Engineer: The target is a glutaredoxin family protein from Bacilli, and the site is a mostly helical surface where hydrophobic side chains lie among charged ones. The binder is a nanobody.

Target sequence: MKVLFYTKDHCSLCDDAMAFLYMLERDFHFDIEERDIYTNDTWLAEYQLRIPVVEVNGEQLDCEGMSYEALADLLKRAAHE

Starting nanobody: EVQVVESGGGLVQPGGSLRLSCAASGFPSGTYIMLIGWYRQAPGNQHERVAIIMLGGGTEYPDSVKGRFTISRDNAKNTGYLQMNSLKSEDTAVYYCATVLIYPDGPRGLYWGQGTQVTVSS

Backbone model:
């Protein structure tokens, strides 16, 4: 499965979320596509107040809901599709 | 070469306590541990995350161990610890430490130990 990861430089919450994804690769098979929001005006407009954002199969988890457990639950739902 | 070594496993009675250690070494220049995690696996079961601790001190636990297990870290020693209290037979498993390293350009590596056996039996 493909995981979209909306991020930027100098973002400690983004670093935490990326570390969670590395840990979860033991449990799930996925490929990460990193998207630096400052390289695309559409991403910046959509995500600048919400990063880190992880998207799988159109479902998103943003900074307000980000935790290891929430991300694991997202991936578990995606793996059942 | 990065190495991760767990220790502190053993045989303990139900209700007892153990303290696991996770020593990491061999880091490239300019890197350090971003996240330390503990997983466990019993024979025939899928592995289960039992604790994580982030560089800033934030922790997460599943409901199965919350209130009984405490993860901590000593960054000066590149060592993580898992304090396991009120142990149950269901906690019997091989416990694995995992570390995520941070490089100047972000998190870049997951390193896994060989495991330490914890057996909870009367």
């Amino acid at each position: 499965m493909k995981v979209l990861f909306y991020t930027k430089d100098h973002c400690s919450l983004c670093d935490d979320a990326m570390a969670f994804l590395y840990m979860l690769e033991r449990d799930f098979h996925f490929d990460i596509e990193e998207r630096d929001i400052y390289t695309n005006d559409t991403w910046l407009a959509e995500y600048q107040l919400r990063i880190p954002v992880v998207e799988v199969n159109g479902e998103q988890l943003d900074c307000e809901g980000m935790s290891y457990e929430a991300l694991a639950d997202l991936l578990k739902r995606a793996a059942h599709e | 070469e990065v190495q991760v070594v767990e220790s502190g496993g053993g045989l303990v009675q139900p209700g007892g306590s153990l303290r696991l250690s996770c020593a990491a070494s061999g880091f490239p220049s300019g890197t350090y541990i971003m996240l330390i995690g503990w997983y466990r696996q019993a024979p025939g079961n899928q592995h289960e995350r039992v604790a994580i601790i982030m560089l800033g001190g934030g922790t997460e636990y599943p409901d199965s161990v919350k209130g009984r297990f405490t993860i901590s870290r000593d960054n000066a020693k590149n060592t993580g610890y898992l304090q396991m209290n009120s142990l149950k037979s269901e906690d019997t498993a091989v416990y694995y430490c995992a570390t995520v390293l941070i490089y100047p350009d972000g998190p870049r590596g997951l390193y896994w130990g060989q495991g330490t056996q914890v057996t909870v039996s009367s």

Analyst: All structures and binding outcomes here come from computation, with none measured. Numbering is sequential along each chain and follows no antibody scheme. In the starting model, the nanobody uses both CDR and framework residues to cover the target's Ala19, Phe20, Tyr22 and Met23, and also reaches Arg26, Asp27, Tyr68 and Glu69. Each step is compared with the reference, the best design so far.

Engineer: Characterise the effect of M54L on binding to the target.

Analyst: Predicted binding improves, and this variant becomes the reference. In CDR2, Leu54 lies against the target's Asp16 and Phe20, just as methionine does. The contacts alone don't explain the gain, though the less flexible leucine may be easier to hold in place.

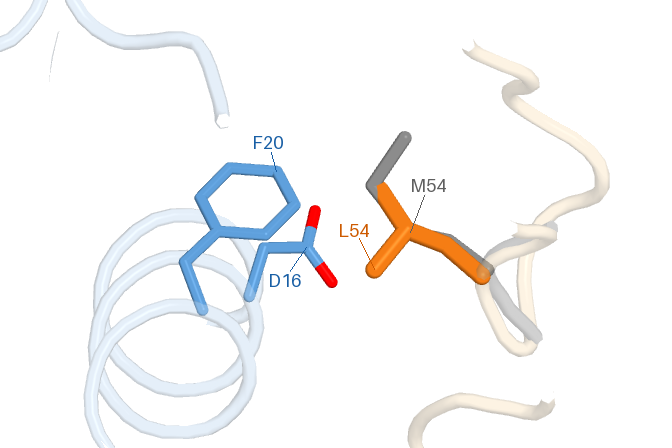
M54L beside target Asp16 and Phe20, with the old side chain gray, the new one orange and target residues blue. The close-ups each come from a single predicted structure, whose polar contacts are dashed; a bond that most other predictions lack is treated as absent in the text.

Engineer: Any binding penalty or bonus from L54K?

Analyst: A large predicted penalty, so Leu54 stays. Lysine still touches the target's Asp16 and Phe20 and adds a salt bridge to Asp16, while the binder's Arg108 loses its bridge to target Glu34. Partly burying a charge beside Phe20 may cost more than the new pairing returns.

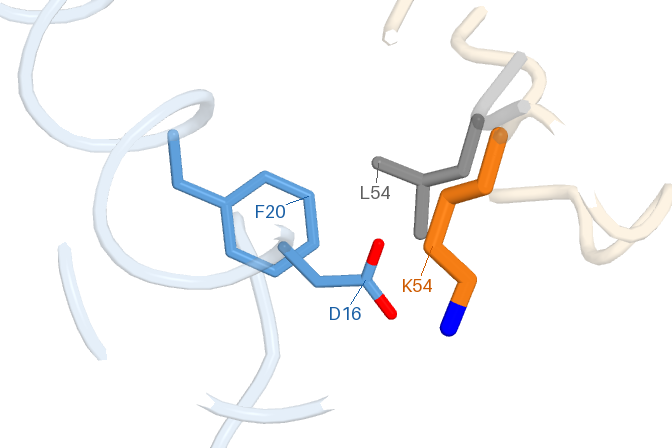
L54K with target Asp16 and Phe20.

Engineer: Say what I102K does to the interaction with the target.

Analyst: It tightens the modelled interaction and is carried forward. In CDR3, Ile102 rests on the target's Met18, Ala19 and Tyr22. Lysine trades that packing for a salt bridge to target Asp15, and the binder's Arg108 also gains a bridge to Asp15. This acidic part of the site seems to reward a complementary charge more than hydrophobic contact.

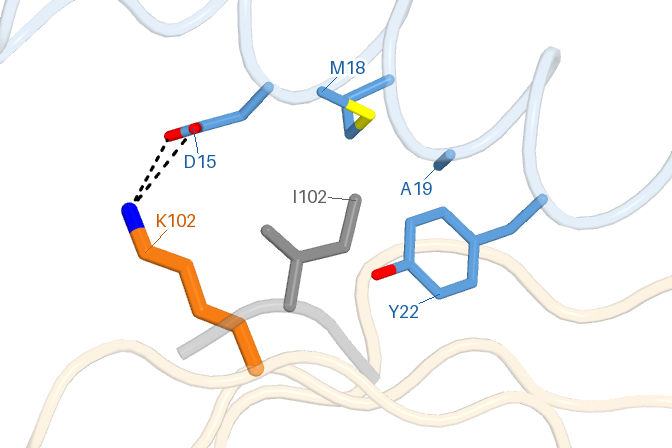
I102K with target Asp15, Met18, Ala19 and Tyr22.

Engineer: How does V100L affect binding?

Analyst: Predicted binding suffers badly, and the reference keeps valine. Val100, in CDR3, meets the target's Ala19, Tyr22 and Met23, whereas leucine misses Met23. The binder's Ile52 picks up Met23, but its Leu35 loses target Phe20, and its Glu60 loses both target Ser67 and a hydrogen bond to the Glu69 backbone. The longer side chain may nudge the whole interface out of register.

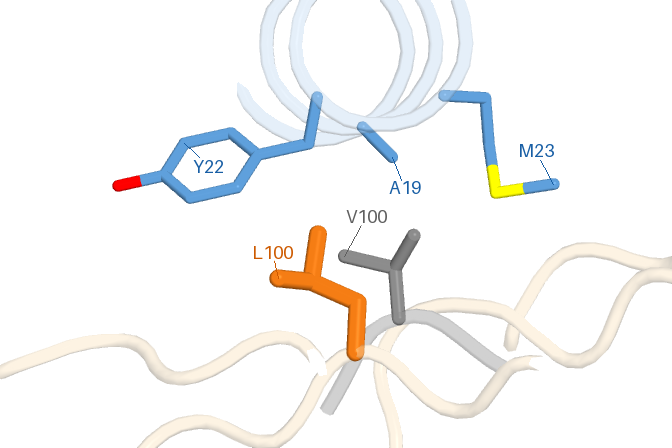
V100L with target Ala19, Tyr22 and Met23.

Engineer: Does V100T bring a penalty or a bonus?

Analyst: A large penalty in computed binding, so it is dropped. Threonine is about the size of valine and keeps the target's Ala19 and Tyr22, but it too loses Met23. A hydroxyl in place of a methyl probably suits this hydrophobic patch poorly.

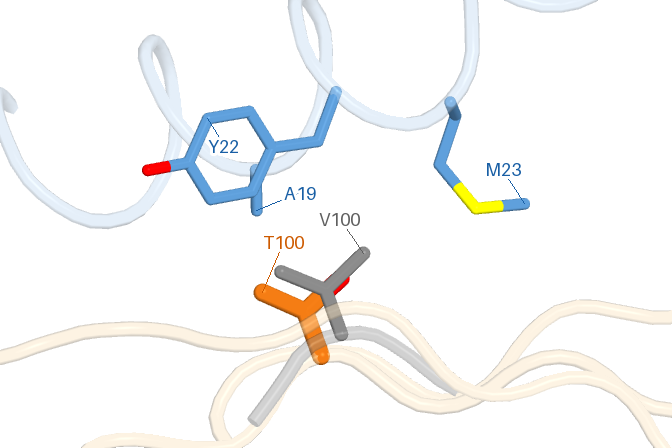
V100T with target Ala19, Tyr22 and Met23.

Engineer: What does E60F do to the interaction?

Analyst: It is predicted to loosen it greatly, and Glu60 stays. This CDR2 glutamate sits against the target's Ser67 and Tyr68 and hydrogen-bonds to the backbone of Tyr68 and Glu69. Phenylalanine touches target Phe20 and Tyr68, and the binder's Met34 gains target Ala19. The ring cannot replace those hydrogen bonds, which likely outweigh the added packing.

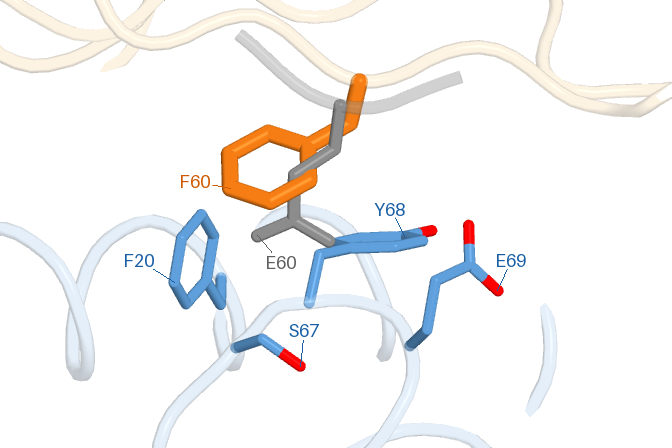
E60F with target Phe20, Ser67, Tyr68 and Glu69.

Engineer: Characterise the effect of G37P.

Analyst: Modelled binding suffers severely, leaving the reference unchanged. Gly37, in CDR1, only grazes the target's Met23. Proline makes fuller contact with it, and the binder's Ile52 reaches it too. However, the binder's Ala98, Val100 and His47 lose their packing with target Met23, Tyr22 and Asp27, respectively. Proline may crowd this spot or distort the backbone that positions its neighbours.

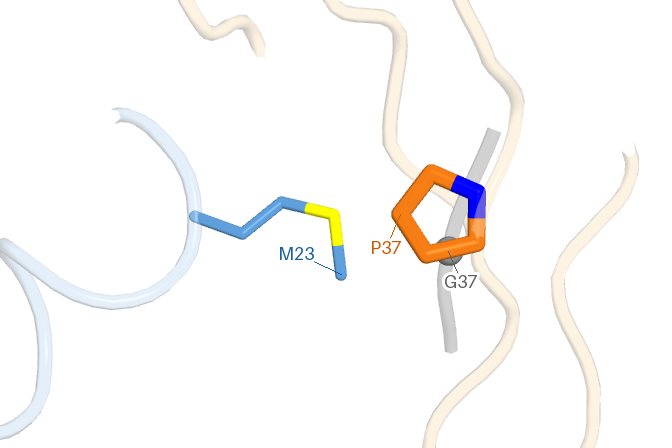
G37P with target Met23.

Engineer: Any penalty or bonus from L35W together with E60N?

Analyst: A large predicted penalty, and neither is kept. In the reference, Leu35 of CDR1 covers the target's Ala19, Phe20 and Met23, while Glu60 bonds to the target backbone. The variant cannot be placed reliably, so its contacts are unknown. Tryptophan may be too bulky or asparagine too short, but their effects can't be separated.

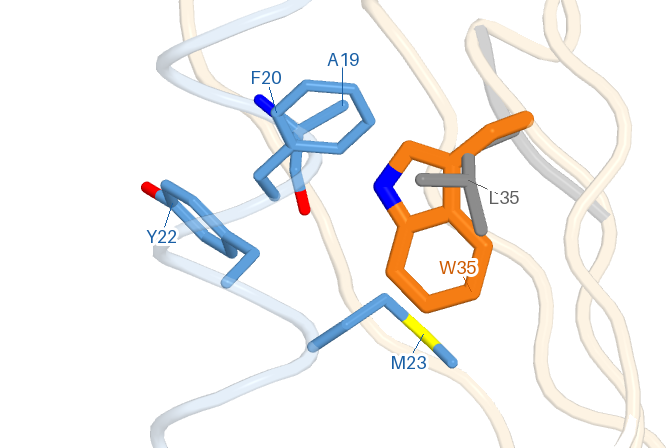
L35W, with the variant laid onto the earlier design's pose, near target Ala19, Phe20, Tyr22 and Met23.

Engineer: Say what L54A with L110W does to the interaction.

Analyst: The pair greatly loosens it in the prediction and is set aside. Leu54 normally contacts the target's Asp16 and Phe20, and Leu110, in CDR3, leans on target Tyr22. No dependable binding arrangement emerges for the variant. Alanine could leave a gap and tryptophan could crowd its surroundings, though neither can be blamed individually.

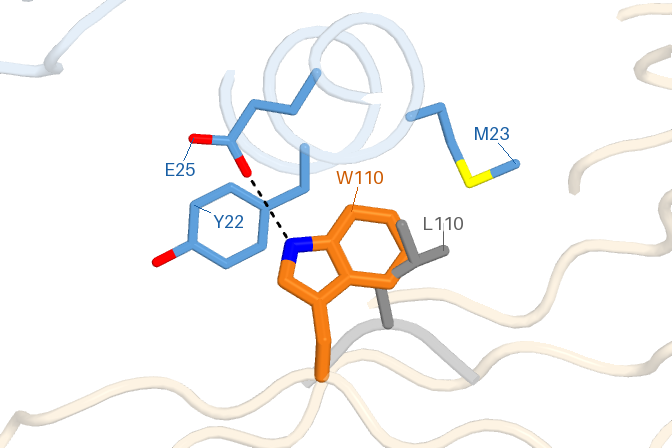
L110W with target Tyr22, Met23 and Glu25.

Engineer: How does binding respond to L35H with L110W?

Analyst: It is expected to suffer heavily, so both leucines remain. Histidine replaces the hydrophobic side chain over the target's Ala19, Phe20 and Met23 with a more polar ring, and tryptophan enlarges the one beside target Tyr22. The model is again too uncertain to give contacts, and either mutation could be responsible.

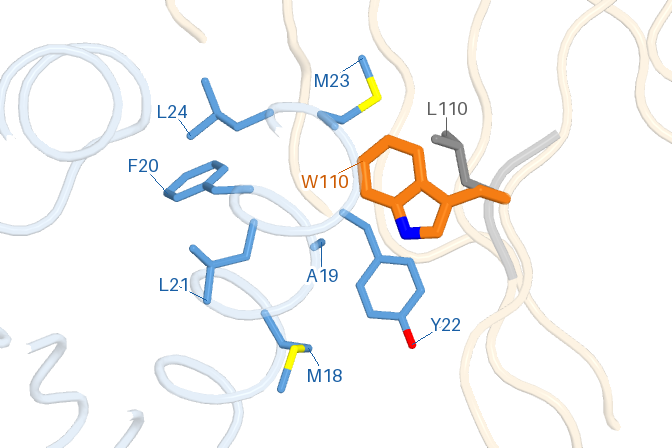
L110W, with the variant laid onto the earlier design's pose, beside target residues Met18 through Leu24.

Engineer: Is there a penalty or a bonus from K102Y?

Analyst: A predicted penalty, so Lys102 stays. Tyrosine gives up the salt bridge to target Asp15 and finds no stable contact in return. The binder's Ile52 gains target Met23, but its Ala98 and Val100 lose that residue, and its His47 stops packing against target Asp27. This supports the idea that charge is what helps at position 102.

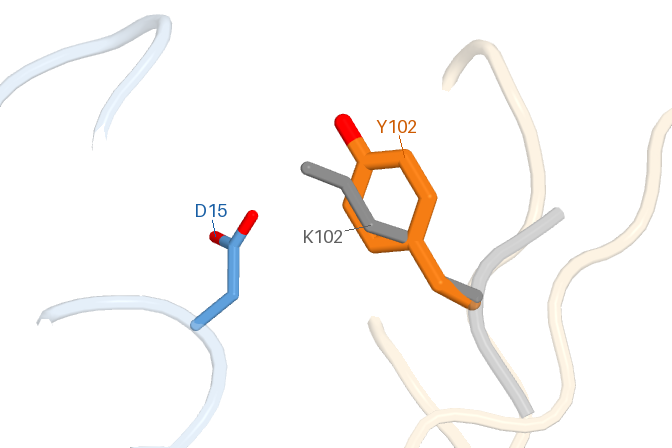
K102Y with target Asp15.

Engineer: What does L54M do to the interaction?

Analyst: It loosens the computed interaction, and leucine is retained. Both side chains touch the target's Asp16 and Phe20, so the contacts again offer no explanation. The preference seen in the first step holds with Lys102 present.

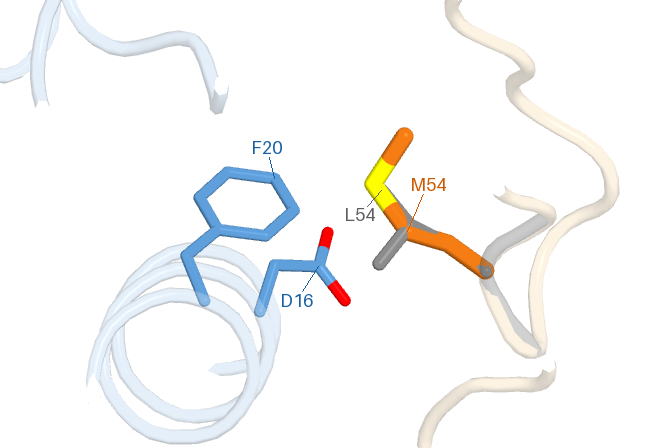
L54M with target Asp16 and Phe20.

Engineer: Characterise the effect of Y32K together with M34I.

Analyst: Predicted binding improves, and both CDR1 mutations enter the reference. Position 32 has no lasting contact with the target as either tyrosine or lysine. Ile34 keeps methionine's contact with target Asp15 and adds Ala19. The binder's Lys102 now also packs against Asp15, while its Arg108 loses the bridge to that residue. Isoleucine may fit the helix better, or the extra positive charge may suit the acidic surface, but neither mutation is tested alone.

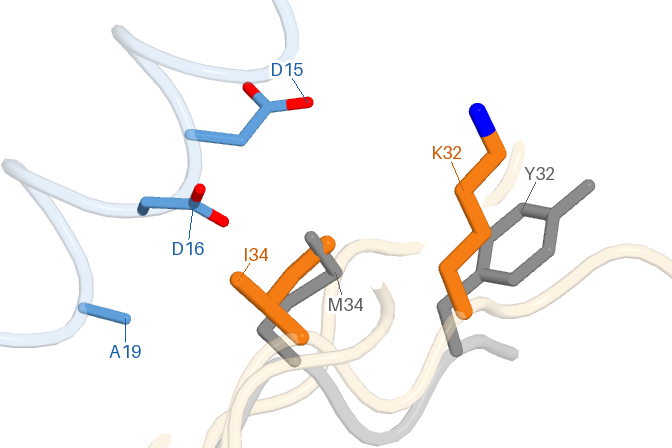
M34I and Y32K with target Asp15, Asp16 and Ala19.

Engineer: Any binding penalty or bonus from V100I?

Analyst: A large modelled penalty, so valine stays. In the current reference, Val100 touches the target's Ala19 and Met23, and isoleucine keeps both while adding Tyr22. Elsewhere, the binder's Glu60 comes close to the like charge of target Glu69, and its His47 loses packing with target Asp27. Keeping Met23 is evidently not enough, and even one extra carbon may disturb how the nanobody sits.

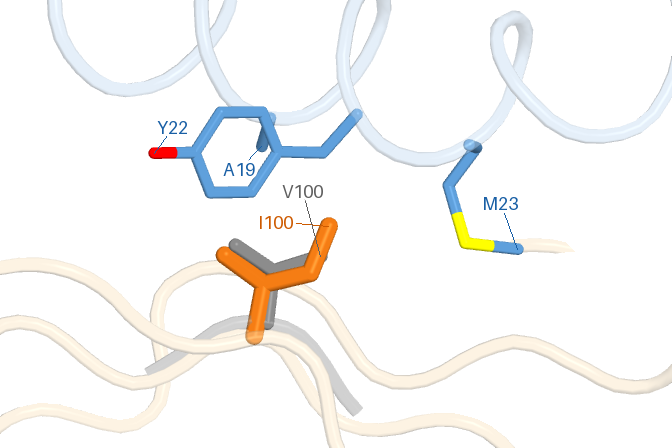
V100I with target Ala19, Tyr22 and Met23.

Engineer: Say what R108L does to the interaction.

Analyst: Nothing notable; the predicted interaction holds, and the reference keeps arginine. In CDR3, Arg108 lies on the target's Met18 and Tyr22 and forms a salt bridge with target Glu34. Leucine preserves the packing without the bridge, which suggests that this charge pair adds little overall.

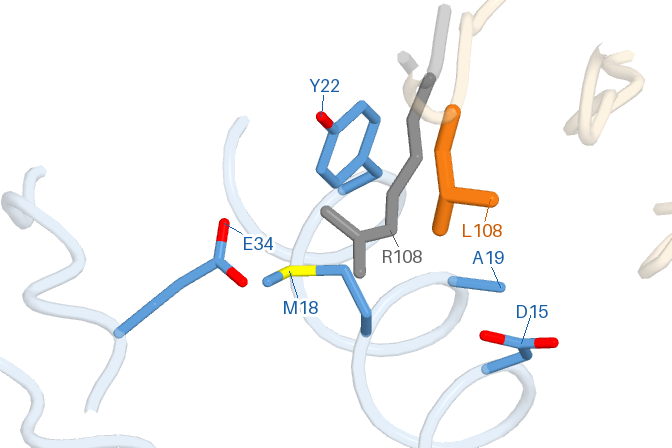
R108L with target Asp15, Met18, Ala19, Tyr22 and Glu34.

Engineer: How does L35D with L110G affect binding?

Analyst: Computed binding suffers greatly, and the pair is dropped. Asp35 only brushes the target's Ala19, where leucine covers Ala19, Phe20 and Met23. Gly110 gives up leucine's packing on target Tyr22 for faint contact with Tyr22 and Met23. The nanobody shifts: its Ile34 loses target Asp15 and Ala19, its Tyr39 swaps a hydrogen bond to target Tyr68 for packing, and its Gln46 meets target Asp27 and Phe28. Removing two hydrophobic side chains and facing a nonpolar patch with a charge plausibly explains this, although each mutation's share is unknown.

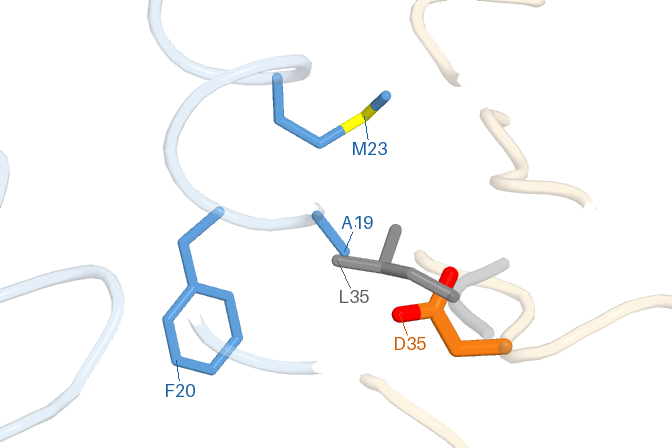
L35D with target Ala19, Phe20 and Met23.

Engineer: Which design comes out best overall?

Analyst: The one carrying Y32K, M34I, M54L and I102K. Its predicted binding is far better than that of the starting nanobody, and its interface is modelled with confidence.

Final sequence: EVQVVESGGGLVQPGGSLRLSCAASGFPSGTKIILIGWYRQAPGNQHERVAIILLGGGTEYPDSVKGRFTISRDNAKNTGYLQMNSLKSEDTAVYYCATVLKYPDGPRGLYWGQGTQVTVSS

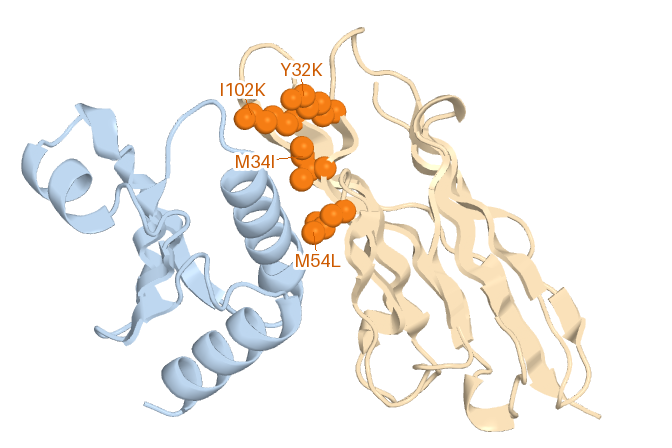
The whole final complex, with the target pale blue, the binder pale orange and the side chains that differ from the start as orange spheres.

Engineer: What does this target want from a binder?

Analyst: The predictions favor closely fitting aliphatic side chains over the target's Ala19, Phe20, Tyr22 and Met23. The binder supplies these through Ile34, Leu35, Ile52, Leu54, Ala98, Val100 and Leu110. Position 100 strongly prefers valine to leucine, isoleucine or threonine, and position 54 prefers leucine to methionine or lysine. The case for Ile34, Leu35 and Leu110 rests on paired mutations, and Ile52 and Ala98 are never varied.

Around that centre, the models favor specific polar partners: Glu60 for the backbone of target Tyr68 and Glu69, and Lys102 for target Asp15. Position 108 accepts either arginine or leucine. The nanobody's framework residues Tyr39, His47, Arg49 and Trp112 also make contacts, though no step tests them.

The predictions argue against extra bulk or polarity in the hydrophobic centre, proline in place of Gly37, and aromatic rings in place of Glu60 or Lys102. A new salt bridge is no guarantee of a better design, since lysine forms one at both 102 and 54 but is favored only at 102.